# Substitutions in a minibinder against a MarR family regulator

The target was a DNA-binding MarR family transcriptional regulator from Alphaproteobacteria.

Target sequence: MSQQHPPSLGFLLIDAARLIRRRFEQESRDLSMTSAQLQLVARLAKNEGIGQAALAALLELEPMTVSRHVDRMVAAGLVERRQDPNDRRARQLFTTDRCRALIEPMRARAAAVFEDAQKGMSAAERRNLISALETLIANLSTIEAGESVRGAVREPSEVTP

Starting binder sequence: GAAETAAALDAAADLLLSPGGEAKRVRAEFEAADYLEEHADDEDSEEERRAKERLQQVLKTSFFMRLVYLDQ

Predicted complex (target, then binder):
């Protein structure tokens, strides 16, 4: 039994995804922020100082929907609006220290899940795993795109020299 | 009805778990999160409650998977 068949790649991918998702579900049960707050904060953290209209456009969301959630986050002390000194009609959005203090432990827990999953892998093995998965995904995505193109009439406007 | 609502919530969760473009997934995630927040105080049937809980877990799991990249 020590050397029978190599595990199926397909079942390895399915099992890995199920197990890591289960672990993230366990670590996310006690979060103090709503899912909408988490999603907006994740984008705002990479775009500190962005205008509210620009944030809505970036996310391709209705401006009033974004406005509603930003208002709630300001009221909850997670986001602050600052007047743009060069444009009195523009408000810039920033995360607060409280928001960042809430996010940092979440980031640490998420990193721990990945570290637990990869225990015993060298740094090179971890990089190779990512590269292999990226290649696999790219190949499968190209096949789907090729099948979509073959199944549909090609529009000339999709081609530019 | 309650059964149709629960089915729609389950369909939203399934969509978020399927492969797709990053922009499409992010928008779908926010729309689902918006729905859950706007309907947090609804008097849910058991089916609706379970569907909302499942969708909530999918959204939080997706967020946690992205957290490693916030500093990148």
């Amino acid at each position: 039994m020590s050397q029978q068949h190599p595990p199926s790649l397909g079942f390895l991918l399915i099992d890995a995804a199920r197990l890591i998702r289960r672990r993230f579900e366990q670590e996310s049960r006690d979060l103090s922020m709503t899912s909408a707050q988490l999603q907006l904060v994740a984008r705002l953290a990479k775009n500190e100082g962005i205008g509210q209209a620009a944030l809505a456009a970036l996310l391709e969301l209705e401006p009033m929907t974004v406005s509603r959630h930003v208002d709630r986050m300001v009221a909850a002390g997670l986001v602050e609006r600052r007047q743009d000194p060069n444009d009195r009609r523009a408000r810039q959005l920033f995360t607060t220290d409280r928001c960042r203090a809430l996010i940092e432990p979440m980031r640490a827990r998420a990193a721990a899940v990945f570290e637990d999953a990869q225990k015993g892998m060298s740094a090179a093995e971890r990089r190779n795993l990512i590269s292999a998965l990226e290649t696999l995904i790219a190949n499968l995505s190209t096949i789907e795109a090729g099948e979509s193109v073959r199944g549909a009439v090609r529009e000339p406007s999709e081609v530019t020299p | 009805g309650a059964a149709e609502t629960a089915a729609a919530l389950d369909a939203a969760a399934d969509l978020l778990l399927s492969p797709g473009g990053e922009a499409k997934r992010v928008r779908a995630e926010f729309e689902a999160a918006d729905y859950l927040e706007e309907h947090a105080d609804d008097e849910d049937s058991e089916e609706e409650r379970r569907a909302k809980e499942r969708l909530q877990q999918v959204l939080k799991t997706s967020f946690f998977m992205r957290l490693v990249y916030l500093d990148q």

All structures and effects on binding described here were computed, not measured.

## Binder helix 2 and the target's loops

The first candidate, R27H, ranked level with the starting design. Binder Arg27 had formed a salt bridge with target Glu60, whereas histidine hydrogen-bonded to that residue's backbone. One polar contact may have made up for the other, and the starting design was kept.

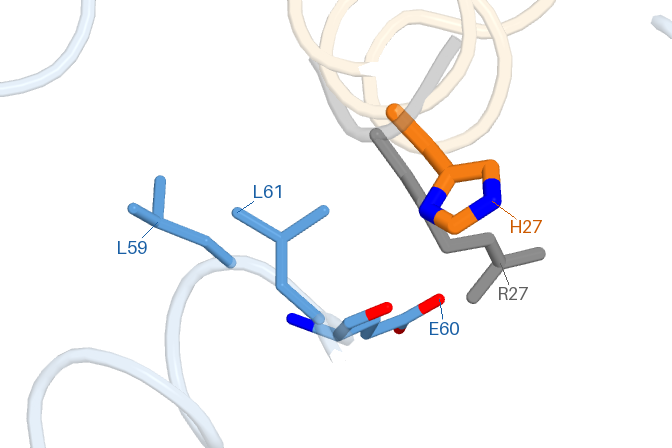
R27H near target Leu59, Glu60 and Leu61, with the old side chain gray, the new one orange and target residues blue. Throughout, dashed lines are the polar contacts of just the one model drawn; the discussion ignores those that don't recur across predictions.

The pair R25F and E29Y came out ahead in the prediction. Binder Arg25 had made no stable contact, and phenylalanine only grazed target Gln39. Binder Glu29 had also just brushed Gln39, but tyrosine lay against target Ala36 and Gln39 and hydrogen-bonded to the Thr34 backbone. Salt bridges appeared with target Arg21 and Arg43, while one with Arg68 disappeared. The contacts pointed toward the tyrosine, although neither substitution was tested alone. Both were carried forward.

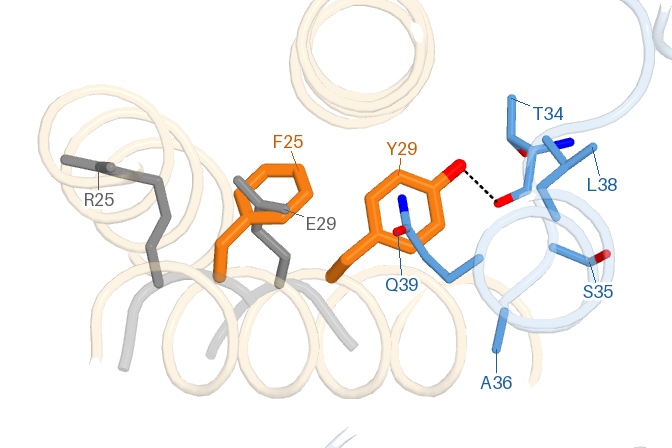
E29Y and R25F with target Thr34, Ala36 and Gln39.

## Along binder helix 3

Q57E with L59M tied with the best design so far and was not adopted. Binder Gln57 had hydrogen-bonded to target Ser28 and the Glu25 backbone, contacts that glutamate gave up. Methionine rested on target Thr34 as leucine had. The glutamine's bonds seemed dispensable, or were offset by new ones elsewhere.

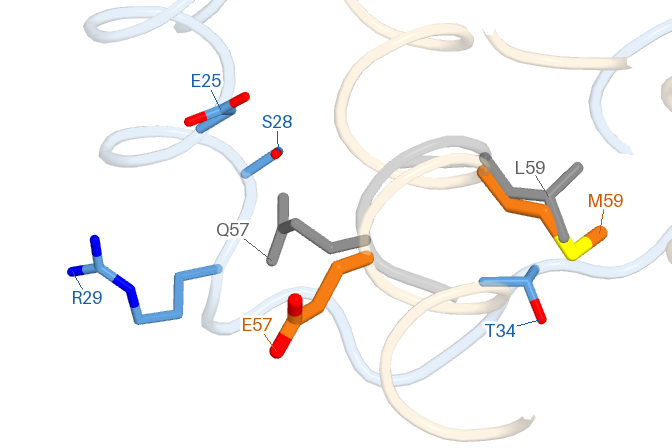
Q57E and L59M with target Glu25, Ser28 and Thr34.

L67H ranked far lower. Binder Leu67 had packed against target Met106, while histidine only skimmed target Ala42, and nearby binder Leu70 lost its own contact with that alanine. A polar ring was probably a poor replacement for an aliphatic side chain on this nonpolar surface.

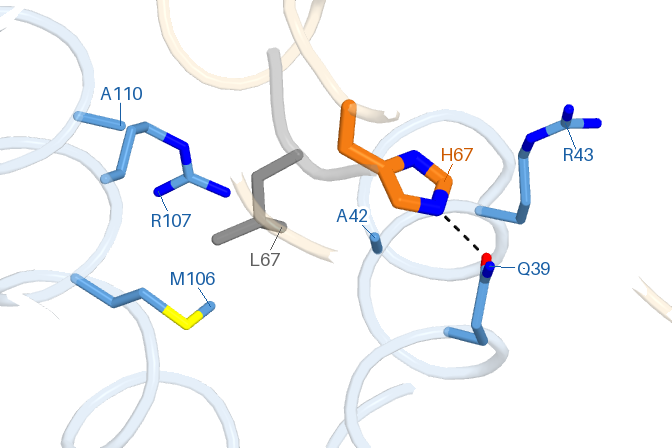
L67H with target Ala42, Met106 and Arg107.

## Side chains of binder helices 2 and 3

Combining Y29M and Q56K put the next candidate behind in the prediction. Methionine still touched target Gln39 but lacked the tyrosine's contacts with Ala36 and the Thr34 backbone. Binder Gln56 had also hydrogen-bonded to target Thr34, and lysine found no lasting partner. Either substitution could have caused the decline.

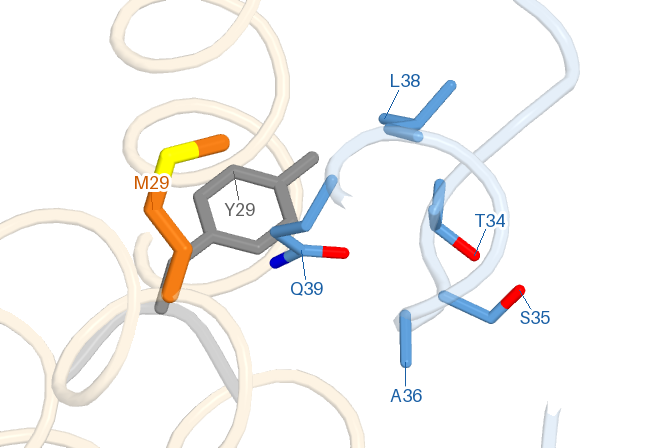
Y29M with target Thr34, Ala36 and Gln39.

A23S together with Q56V ranked much lower than the best design so far. Binder Ala23 had sat against target Glu60, which serine scarcely reached, and valine lost the glutamine's hold on target Thr34. The salt bridges from binder Asp10 and Asp14 to target Arg21 also vanished. The cost could not be assigned to one substitution.

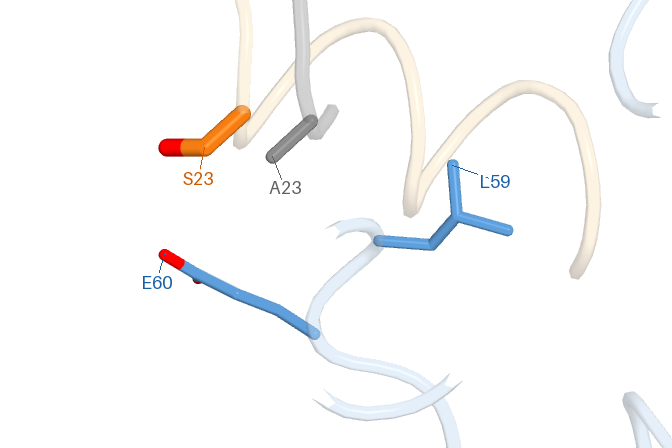
A23S beside target Leu59 and Glu60.

The candidate carrying L67Y came out far behind. Tyrosine retained the leucine's contact with target Met106 and added Ala42 and Arg107, so its own contacts did not explain the result. Since histidine had also fared badly, the site may suit an aliphatic side chain better than a rigid ring bearing a polar group.

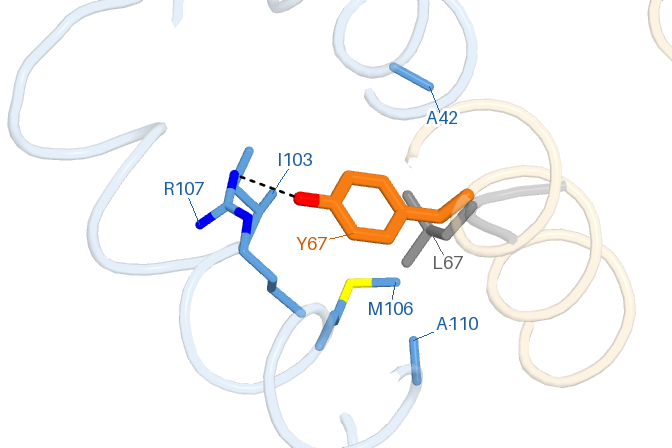
L67Y with target Ala42, Met106 and Arg107.

With Y29N, the design ranked far lower. Asparagine hydrogen-bonded to target Ser35 and still met Gln39, but the tyrosine's contacts with Thr34 and Ala36 were gone. Binder Ala33 also lost its packing against target Ser35 and Ala36. A small amide apparently could not replace the broad surface of a ring, even with a hydrogen bond of its own.

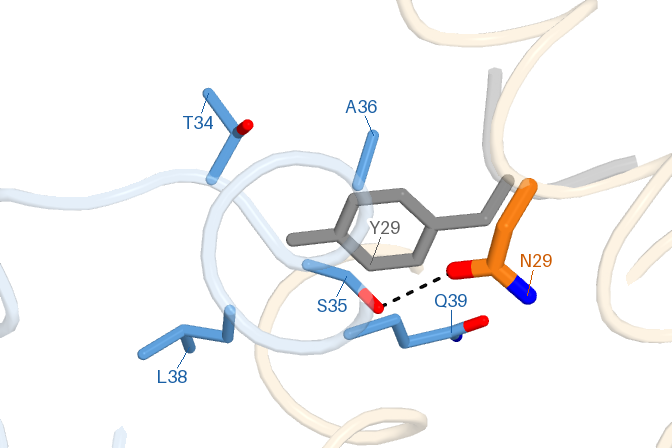
Y29N with target Thr34, Ser35, Ala36 and Gln39.

## Around target Gln39

R66Y ranked higher and became part of the best design so far. Binder Arg66 had hydrogen-bonded to target Gln39 and packed against it, but had also placed a positive charge near target Arg43. Tyrosine preserved the packing without the charge. Relief of that repulsion plausibly explained the gain, which came even though binder Tyr29 and Gln56 lost their hydrogen bonds to target Thr34.

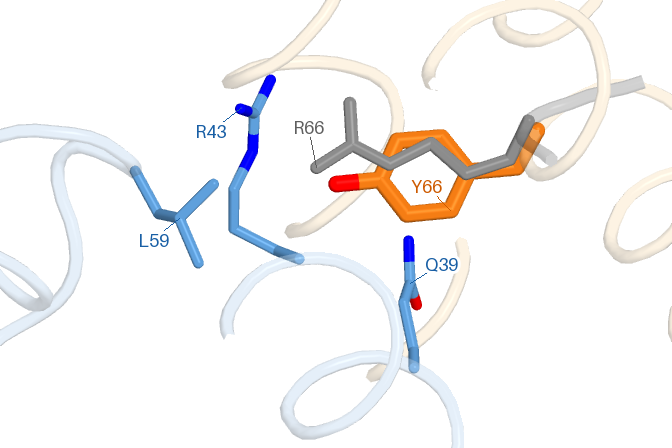
R66Y with target Gln39, Arg43 and Leu59.

F30H came out far ahead in the prediction and was carried forward. Binder Phe30 had contacted target Ala36, Leu40, Leu61, Thr65 and His69. Histidine gave up Thr65 and His69, kept the rest and added a hydrogen bond to target Gln39. Binder Tyr29 also regained its bond to the target's Thr34 backbone. The smaller ring probably suited a site where nonpolar side chains lay beside an amide, because it could both pack and hydrogen-bond.

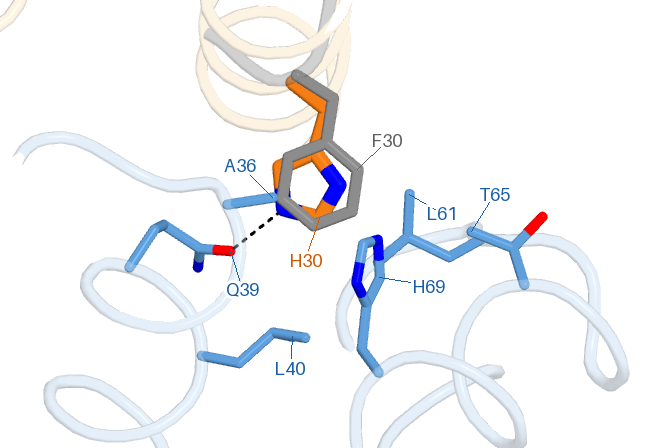
F30H with target Ala36, Gln39, Leu40 and Leu61.

## Near target Thr34 and Arg43

L59E ranked much lower than the best design so far. Binder Leu59 had leaned on target Thr34, whereas glutamate hardly met it, and binder Tyr29 and Lys60 lost their contacts with that threonine too. Given the earlier tolerance of methionine, this position seemed to need a nonpolar side chain, perhaps to support the neighbouring contacts.

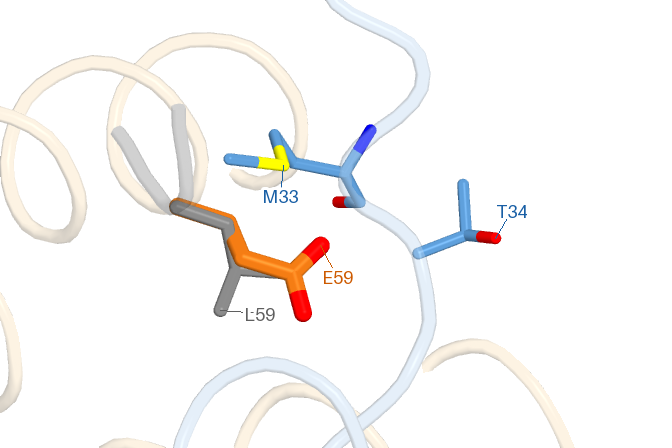
L59E in the binder beside target Met33 and Thr34.

The E22Y candidate finished far behind in the prediction. Binder Glu22 had formed a salt bridge with target Arg43 and touched target Leu59. Tyrosine lay against both but could not pair with the arginine's charge. As with R66Y, the outcome suggested that charge mattered near target Arg43.

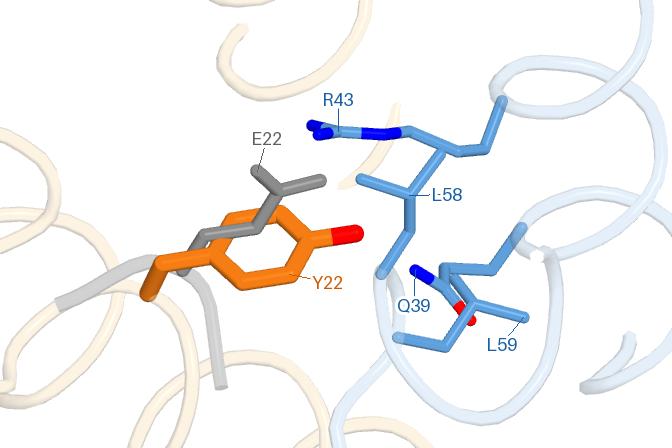
E22Y with target Arg43 and Leu59.

Y29F and V68A together left the ranking essentially unchanged, and neither was kept. Phenylalanine stayed on target Gln39 but lost the tyrosine's packing and hydrogen bond at Thr34. Alanine retained the valine's contacts with target Phe24 and Phe114, though not Ala110. Unless the substitutions offset each other, the ring at binder position 29 mattered more than its hydroxyl, a reading consistent with the methionine and asparagine candidates.

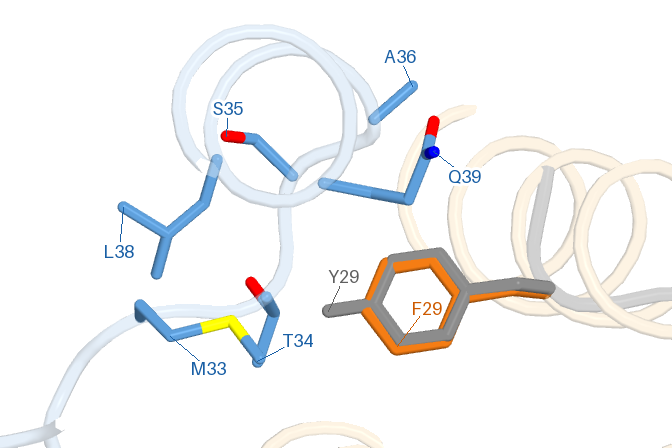
Y29F with target Thr34, Ala36 and Gln39.

## The nonpolar face of binder helix 3

F64G ranked far lower. Binder Phe64 had spanned target Phe24, Glu27, Ser28, Leu31, Arg109 and Ala110, while glycine made only glancing contact with Phe24 and Ala110. Removing the ring probably left a gap between these stretches of the target, and glycine may also have loosened the binder's helix.

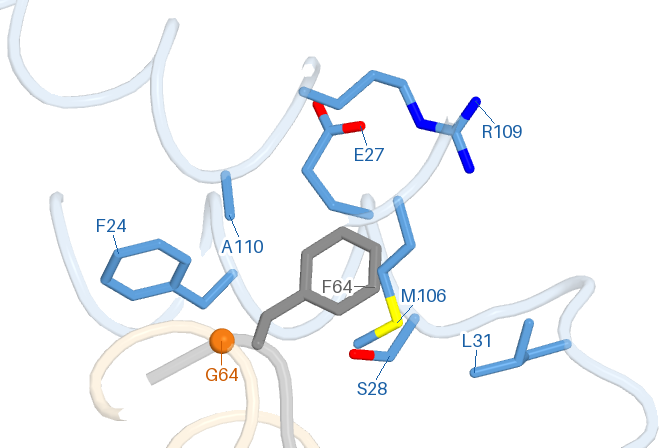
F64G with target Phe24, Leu31, Arg109 and Ala110.

F63I came out neither ahead nor behind, so phenylalanine stayed. Binder Phe63 had rested on target Leu38 and Ala42, and isoleucine met Leu38, Gln39 and Met106. A different bulky hydrophobic side chain appeared able to supply comparable packing.

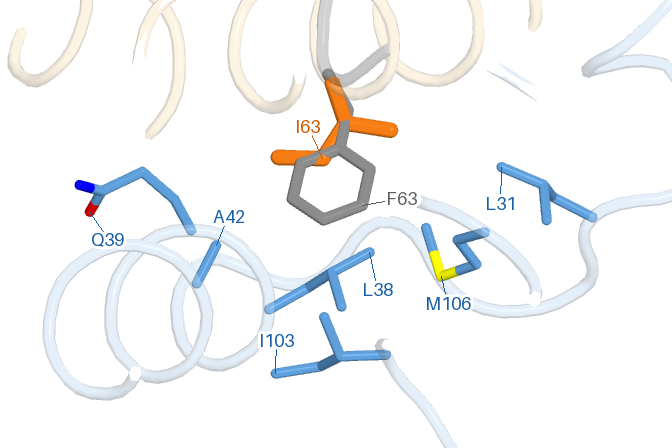
F63I with target Leu38, Gln39, Ala42 and Met106.

V68T ranked alongside the best design so far and was not adopted. Threonine touched target Phe24, Ala110 and Phe114 just as valine had. The two side chains share a branched shape, which probably let the site accept a hydroxyl in place of a methyl group.

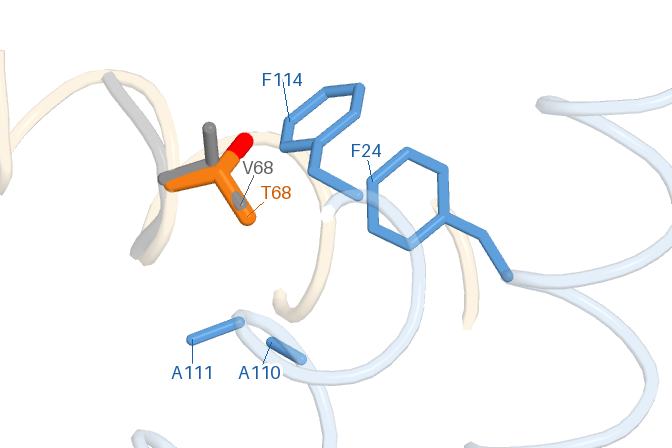
V68T with target Phe24, Ala110 and Phe114.

## The whole interface

The best design overall carried R25F, E29Y, F30H and R66Y. It ranked far higher than the starting design, and its interface was predicted with confidence.

Final binder sequence: GAAETAAALDAAADLLLSPGGEAKFVRAYHEAADYLEEHADDEDSEEERRAKERLQQVLKTSFFMYLVYLDQ

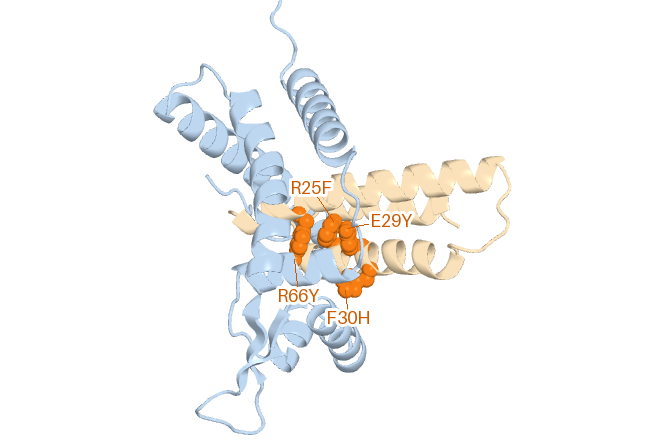
The final complex, with the target pale blue, the binder pale orange and the side chains that differ from the start as orange spheres.

On binder helix 2, the predictions favored glutamate at position 22 facing target Arg43, an aromatic ring at 29 against target Gln39, and histidine at 30, where it combined packing with a hydrogen bond to that glutamine. The value of binder Phe25 remained unresolved.

On helix 3, they favored a nonpolar side chain at binder position 59 against target Thr34, phenylalanine at 64 across target Phe24, Leu31 and Ala110, uncharged tyrosine at 66, and leucine at 67 against target Met106. Binder positions 63 and 68 tolerated conservative substitutions. Salt bridges from binder Asp10 and Asp14 to target Arg21, and from binder Asp71 to target Lys46 and Arg107, were modelled but never tested directly.

The predictions argued against positive charge near target Arg43 and, in the binder, against losing the acid at 22, a small polar residue at 29, an acid at 59, glycine at 64, or a polar ring at 67.